Student: One phenylalanine on the target catches my eye, because residues from both helices of the binder crowd against it. The target is a DsrE/DsrF-like family protein from Flavobacteriaceae, and the binder is a small two-helix protein. Here are the two chains I'm starting from.
Target sequence: MKKIVLAFALVLSANAVTYAAPMTTNNSESVLFQETKGEKFAILVQSIKNLRASIMTASEMKQANPKVDFEIVIMGQMVQELHNKEFRAEFDAANKAGIKLVVCEFALKVYGVDMKDLPSYFIGTPNAHKYMFQLNEKNYNTLSI
Starting binder: SRRRLRRLPQLAQIFENLPEEYRRIFELFKSGEIKDREIFRELIRNFKELSDYFRRKAAELLQ

Structure prediction before any mutation:
Amino acid sequence: MKKIVLAFALVLSANAVTYAAPMTTNNSESVLFQETKGEKFAILVQSIKNLRASIMTASEMKQANPKVDFEIVIMGQMVQELHNKEFRAEFDAANKAGIKLVVCEFALKVYGVDMKDLPSYFIGTPNAHKYMFQLNEKNYNTLSI
Amino acid sequence: SRRRLRRLPQLAQIFENLPEEYRRIFELFKSGEIKDREIFRELIRNFKELSDYFRRKAAELLQ
């Protein structure tokens, strides 16, 4: 079991992962906190804690510069928490501020979540990683946390 | 160009998280929590597509 999972992961990551670990992201501090001149930002999040932190950051950046284009892309098991009314006010405020909330439809399938049970302003994408690559092609400053 | 070279670390960071999510989903199949073979096929298809995309774009950016 453990050896099968390890072998499968090695095959899937053969070229990309071998030397990626020590590479520091170029200008990571400026990606998240320094550039407010109408720059484009995208954060991929895998936990409700990081989603909430990303909403706070995006809100602060849009307050400082309303031209900032900020997308938050949501994946992983945490999608099971998106219907929880505890967080609804934060999501509503993010949407009102113009922060785009994008959810991975593949994650919804994997974790048994129906899109109709989420706030209507959540935008679906077939795959969060593919969506992040597409945003990077459009010169979004991307980060995964 | 230099701007394109800036994007390579960002692409690598996006791709880096893929194996961990794949491993988690595979464990759900092993435990029986997920039985739908179409989810597994979609996972394999997505991983191949994303790996090919990354390899192609990384090569392009290094040229």
Which phenylalanine is it, and what surrounds it?

Tutor: It is the target's F106, on a helix. In the starting model the binder's I25, from helix 1, and I39, E42 and L43, from helix 2, all pack against it. Nearby, the target offers charged partners too: K109 pairs with the binder's E42, K130 with E49, and E137 with both R7 and K57. So the site mixes greasy patches with charges. Bear in mind that every structure here is modelled, and whenever I speak of better or worse binding I mean a computed forecast, not a laboratory result.

Student: Then take E49K, on the binder's helix 2, as the first candidate. Would you classify its effect on binding as increased, decreased or unchanged?

Tutor: Decreased, by prediction, so the starting design remains the parent. E49 forms a salt bridge with the target's K130. The mutation replaces that acid with a lysine, whose side chain the model cannot place with confidence. A likely reason is charge: two positive groups facing each other should repel, where the original pair attracted.

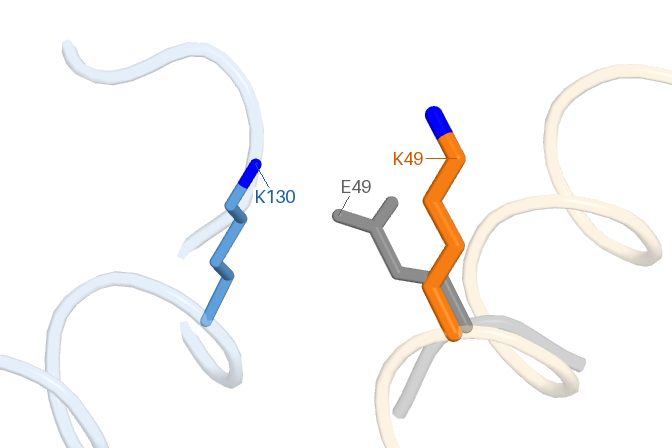
Close-up of E49K beside the target's K130, with the old side chain in gray, the new one in orange and the target in blue. Each close-up shows one of several predicted models, with close polar atoms joined by dashes; a bond that most other predictions lack is treated as absent in the text.

Student: Next is F47W, also on helix 2. Should this candidate be considered a downgrade from the parent?

Tutor: No, an upgrade, and a large one in the predictions. F47W is carried forward and becomes the parent. F47 has no lasting contact with the target, and W47 makes only a light one, with the target's V11. The binder also shifts: its Y22 now packs on F106, while L28 lets go of the target's Y111. Tryptophan's larger aromatic surface may suit this greasy area, but such modest contact changes don't account for so big a gain.

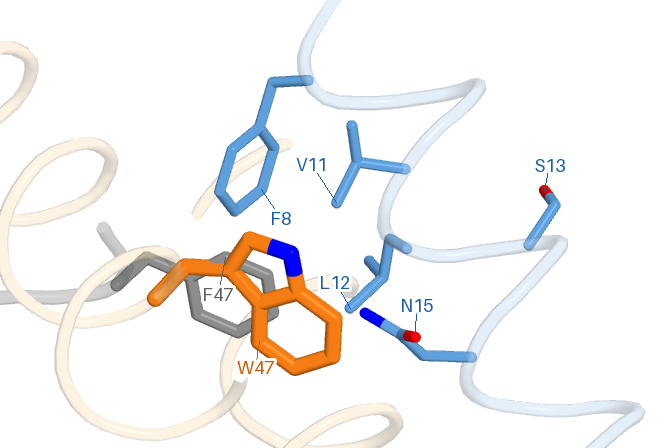
Close-up of F47W with the target's F8, V11, L12, S13 and N15.

Student: Now R3E, near the start of helix 1. Good or bad for binding?

Tutor: Good, according to the model, so R3E joins F47W in the parent. The contacts would not have told you so. R3 hydrogen-bonds to the target's N139 and packs against it, whereas E3 only grazes that residue. The pose moves as well. The mutation reverses the charge at this position, yet nothing in the listed contacts shows why that should help, so the cause stays open.

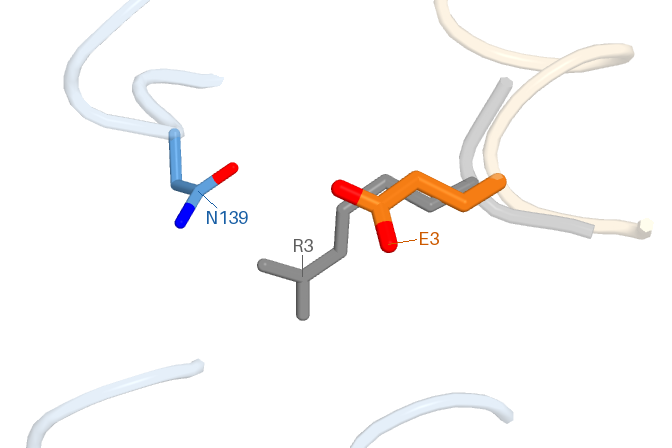
Close-up of R3E near the target's N139.

Student: What about L11F, further along helix 1? Does this candidate gain or lose affinity compared with the parent?

Tutor: It is predicted to lose affinity, and heavily, so L11 stays. Both side chains pack on the target's F133, so the greasy contact itself survives. What disappears is a neighbour's interaction: the binder's R7 no longer hydrogen-bonds to the target's N136. Perhaps the bulkier phenylalanine ring is harder to accommodate here than leucine, though that is an inference.

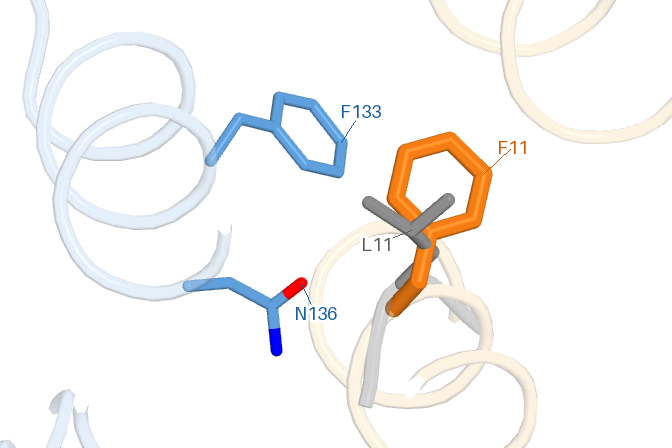
Close-up of L11F with the target's F133 and N136.

Student: That brings me to R7 itself. How would you classify R7Q on helix 1: increased, decreased or unchanged binding?

Tutor: Decreased, with a large predicted drop, and the parent keeps R7. The arginine hydrogen-bonds to the target's N136 and forms a salt bridge with its E137. Q7 keeps the hydrogen bond and packs on N136, but glutamine is neutral, so the salt bridge is gone. Elsewhere, the binder's L11 gains packing on N136 and I39 loses packing on K109. The lost charge pair may contribute, but this candidate alone cannot show how much.

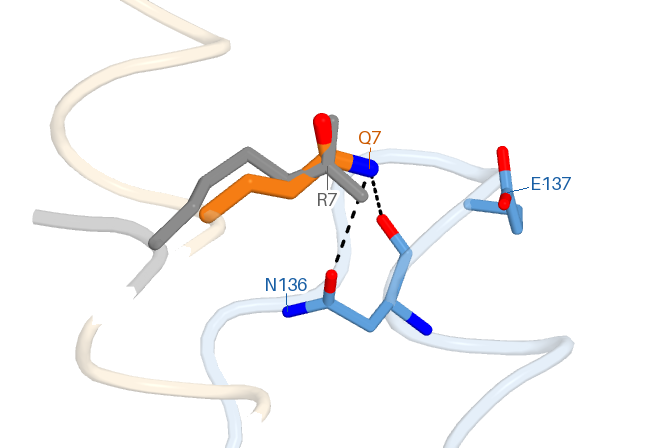
Close-up of R7Q with the target's N136 and E137.

Student: Let's return to F106. L43H puts a histidine on helix 2 where a leucine faces that ring. Is it a downgrade from the parent?

Tutor: Yes, a severe downgrade in the predictions, and it is not adopted. H43 still packs on F106, so contact alone is not the issue. Histidine is more polar than leucine, which probably makes it a poorer match for a greasy surface. The pose shifts too: the binder's E21 loses its hydrogen bond to the target's Y111 and Y22 loses its packing on F106, while L28 regains packing on Y111.

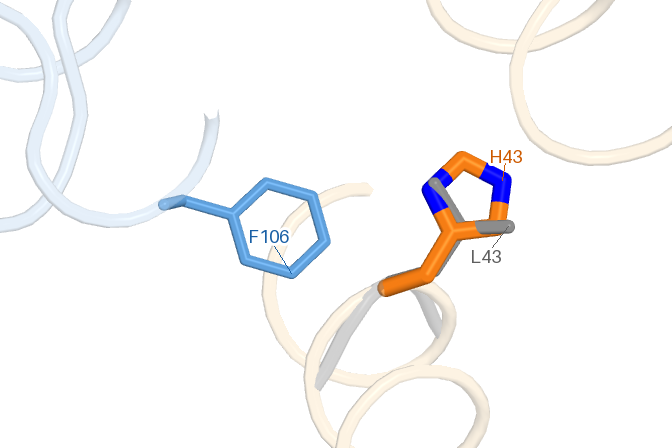
Close-up of L43H against the target's F106.

Student: One residue before that, E42M swaps an acid for a greasy side chain. Good or bad for binding?

Tutor: Bad, and by a wide predicted margin, so E42 remains in the parent. The glutamate packs on the target's F106 and forms a salt bridge with its K109. M42 has no side-chain position the model trusts, so neither interaction can be counted on. Whether the trouble lies in the missing charge or in methionine itself cannot be settled from this one candidate.

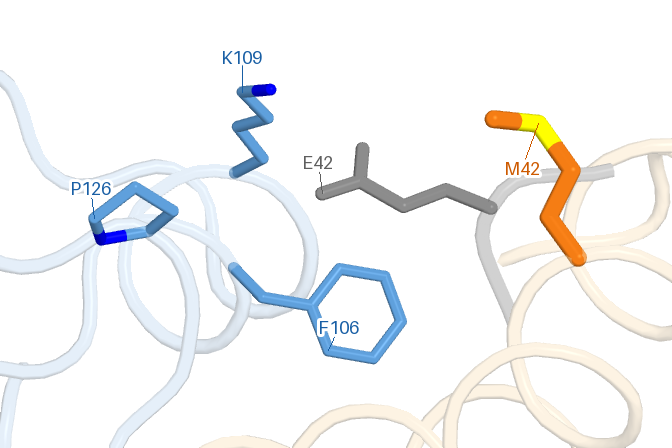
Close-up of E42M near the target's F106, K109 and P126.

Student: Then P19V, which replaces a proline within helix 1. Does it gain or lose affinity relative to the parent?

Tutor: It gains affinity in the predictions, a plain improvement, and P19V is carried forward with F47W and R3E. P19 has no steady contact with the target, while V19 packs on its A16, a small greasy match that may help. The shifted pose brings both gains and losses. The binder's L11 now packs on N136, I14 on H129 and N17 on L44. In exchange, N17 gives up a hydrogen bond to S144, I25 its packing on F106, and L50 its packing on H129.

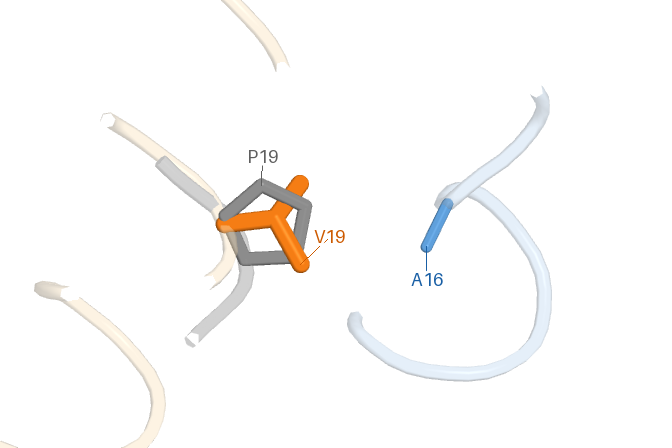
Close-up of P19V beside the target's A16.

Student: Since the parent has changed, I'd like to see R7Q again. Increased, decreased or unchanged?

Tutor: Unchanged, as far as the predictions can tell, so the parent stays as it is. The contact changes resemble those seen before: Q7 keeps the hydrogen bond to the target's N136 and loses the salt bridge with E137. Yet the heavy penalty is absent. Losing that charge pair therefore cannot by itself explain the earlier drop, and the effect of R7Q seems to depend on the rest of the binder.

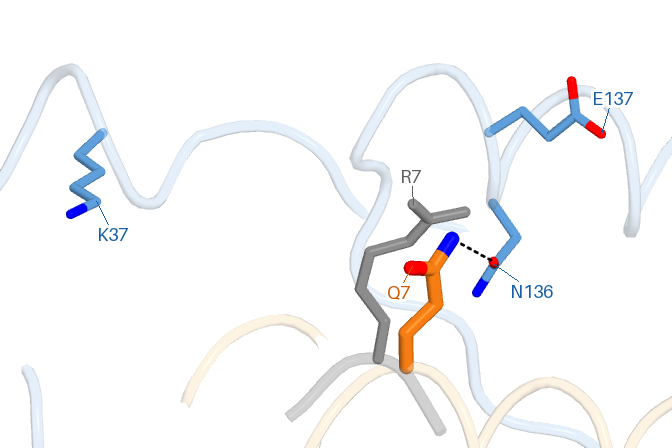
Close-up of R7Q in the newer parent, with the target's K37, N136 and E137.

Student: I34V sits in the loop between the helices. Is this candidate a downgrade?

Tutor: No, essentially a lateral move in the predictions, and I34 is kept. I34 packs on the target's V110, and the slightly smaller V34 touches it only lightly, with some movement of the pose. Both side chains are greasy and close in size, which probably explains the small effect.

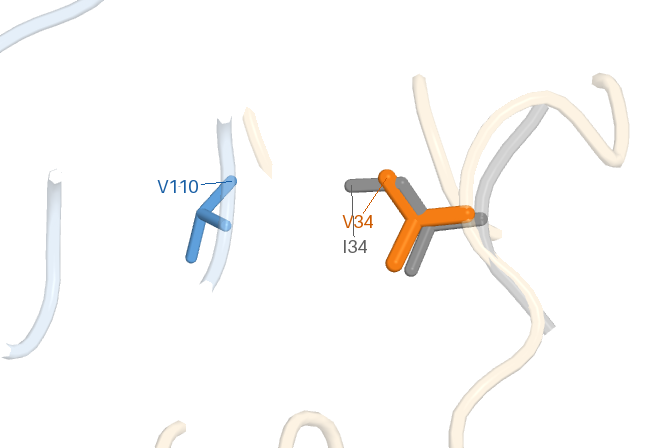
Close-up of I34V near the target's V110.

Student: Now L18Y, on helix 1. Good or bad?

Tutor: Bad, by a plain predicted margin, so L18 stays. Both residues pack on the target's H129, but L18 also makes a hydrogen bond to H129 through its own backbone, and that bond is lost with Y18. The binder's N17 stops packing on H129 as well, while R7 gains packing on N136. Tyrosine's extra bulk may be what disturbs the fit.

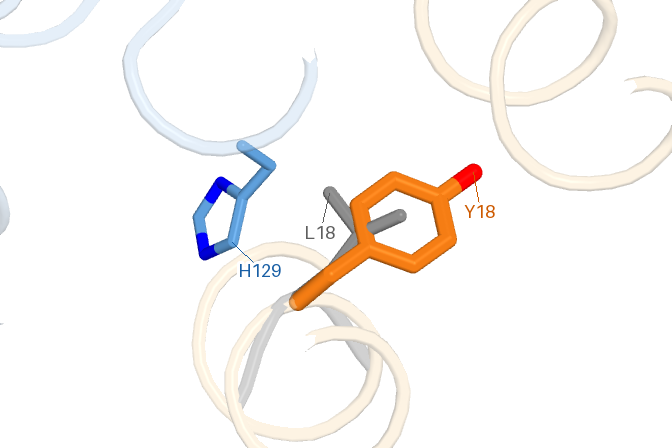
Close-up of L18Y against the target's H129.

Student: E20S, on the same helix, trades a charged side chain for a small polar one. Does it gain or lose affinity?

Tutor: Neither; predicted affinity is conserved, and the parent is unchanged. E20 only brushes the target's Q46, and S20 has no steady contact at all. With so little at stake, a small effect is unsurprising. Elsewhere, the binder's F26 picks up packing on the target's L12.

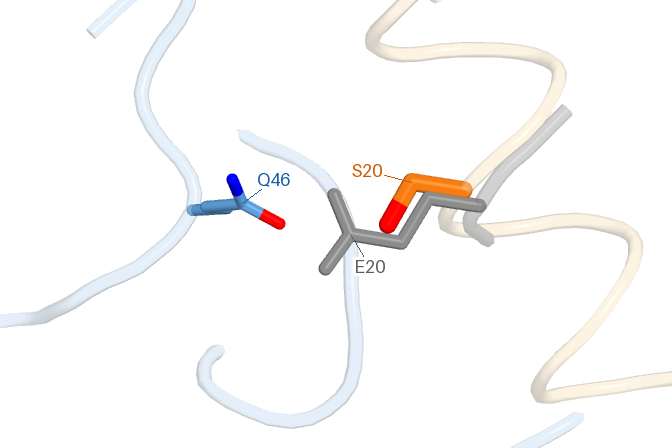
Close-up of E20S near the target's Q46.

Student: How would you classify R41K, on helix 2?

Tutor: Unchanged, again by prediction, and R41 is retained. Neither side chain reaches the target steadily, and both carry a positive charge, so little should differ. The binder's Q13 does lose its packing on the target's L143, apparently without much consequence.

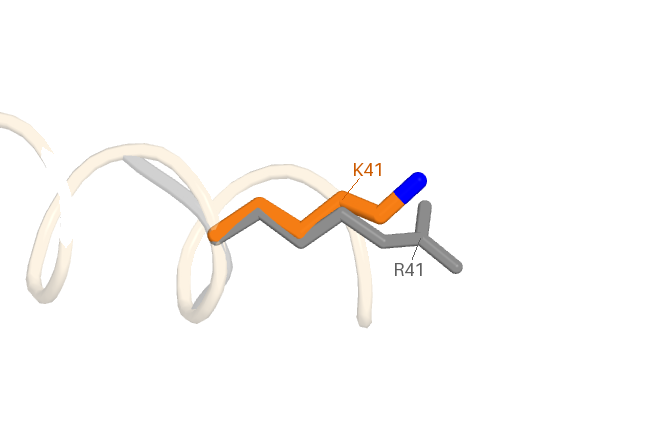
Close-up of R41K, with no target residue close enough to be drawn.

Student: Could the newer parent tolerate L43H? Would it be a downgrade there?

Tutor: Yes, once more a large predicted downgrade, and L43 remains. Here the leucine packs on the target's F8 as well as F106, while H43 keeps only F106. As the pose shifts, the binder's R7 trades its salt bridge with E137 for packing on N139 and a hydrogen bond to the backbone of Y140. Q10 swaps its hydrogen bond to N136 for packing on T142, and L11 loses F133. The same explanation fits both parents: a polar ring is probably a poor substitute for leucine here.

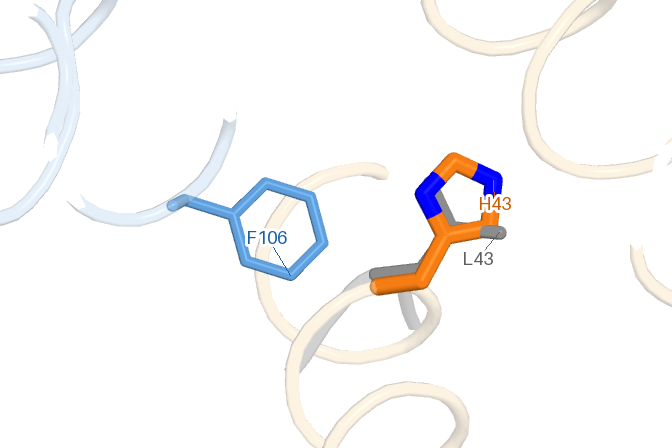
Close-up of L43H in the newer parent, with the target's F106.

Student: And D52E, further along helix 2: good or bad?

Tutor: Neither good nor bad in the predictions, so D52 stays. Both residues are acidic, glutamate being slightly longer, and neither has a steady contact with the target. There is little here for the swap to alter.

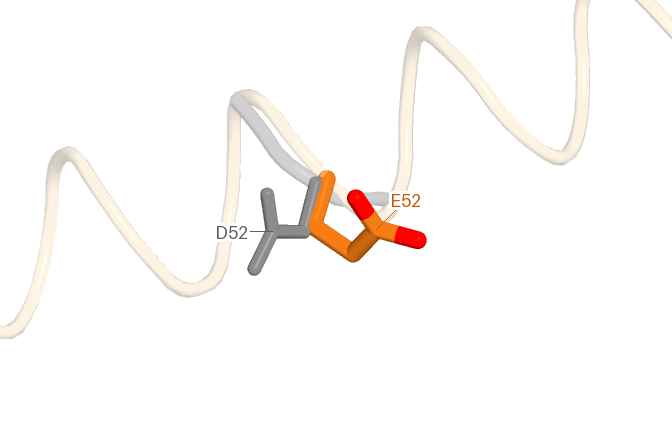
Close-up of D52E, with no target residue close enough to be drawn.

Student: E42I gives position 42 another greasy side chain. Does it gain or lose affinity?

Tutor: Neither; the predictions show affinity conserved, and the parent keeps E42. I42 gives up the salt bridge with the target's K109 but packs on both K109 and F106. That contact may compensate for the lost charge pair. It also means that losing the charge cannot alone explain how badly E42M fares. Elsewhere, the binder's N17 gains a hydrogen bond to S144 and I34 loses its packing on V110.

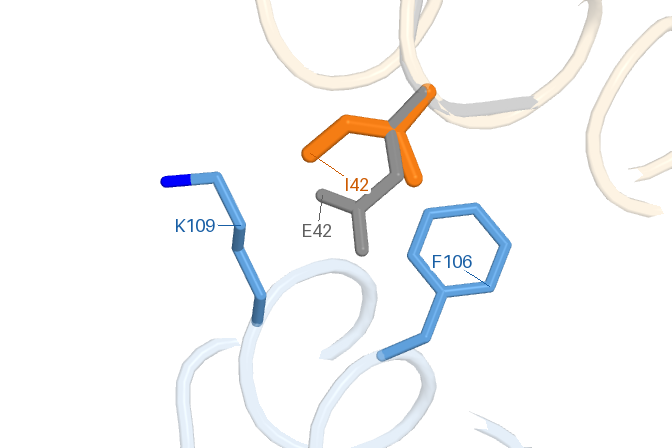
Close-up of E42I with the target's F106 and K109.

Student: So which design comes out best overall?

Tutor: The parent that emerged with P19V, which combines F47W, R3E and P19V. It is predicted to bind far better than the starting design.
Final binder: SRERLRRLPQLAQIFENLVEEYRRIFELFKSGEIKDREIFRELIRNWKELSDYFRRKAAELLQ

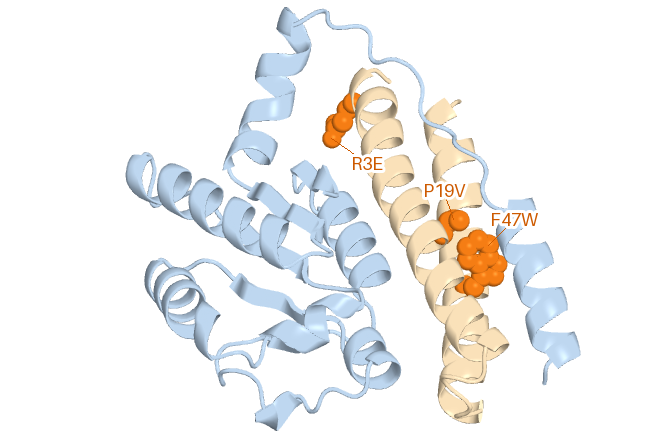
The whole final complex, with the target in pale blue, the binder in pale orange and the side chains that differ from the start as orange spheres.

Student: What does this target want from a binder, then?

Tutor: The predictions favor greasy side chains at the core. Position 47 favors a large aromatic: in the final model W47 packs on the target's F8, V11, L12 and N15. Position 43 wants leucine against F8 and F106, and histidine is best avoided. Leucine is also favored at 11, facing F133, and at 18, beside H129, over the bulkier aromatics tried there.

Around that core, charge should complement the target. Keep an acid at 49 to meet K130, and avoid a lysine there. At 42, glutamate and isoleucine look equally acceptable, but methionine does not. R7 pairs with E137, though how much it matters depends on the rest of the design. Valine is favored over proline at 19, next to A16, and glutamate over arginine at 3, for reasons the contacts leave unclear. Positions 20, 34, 41 and 52 tolerate the mild swaps tried, so they are less likely places to find a large gain.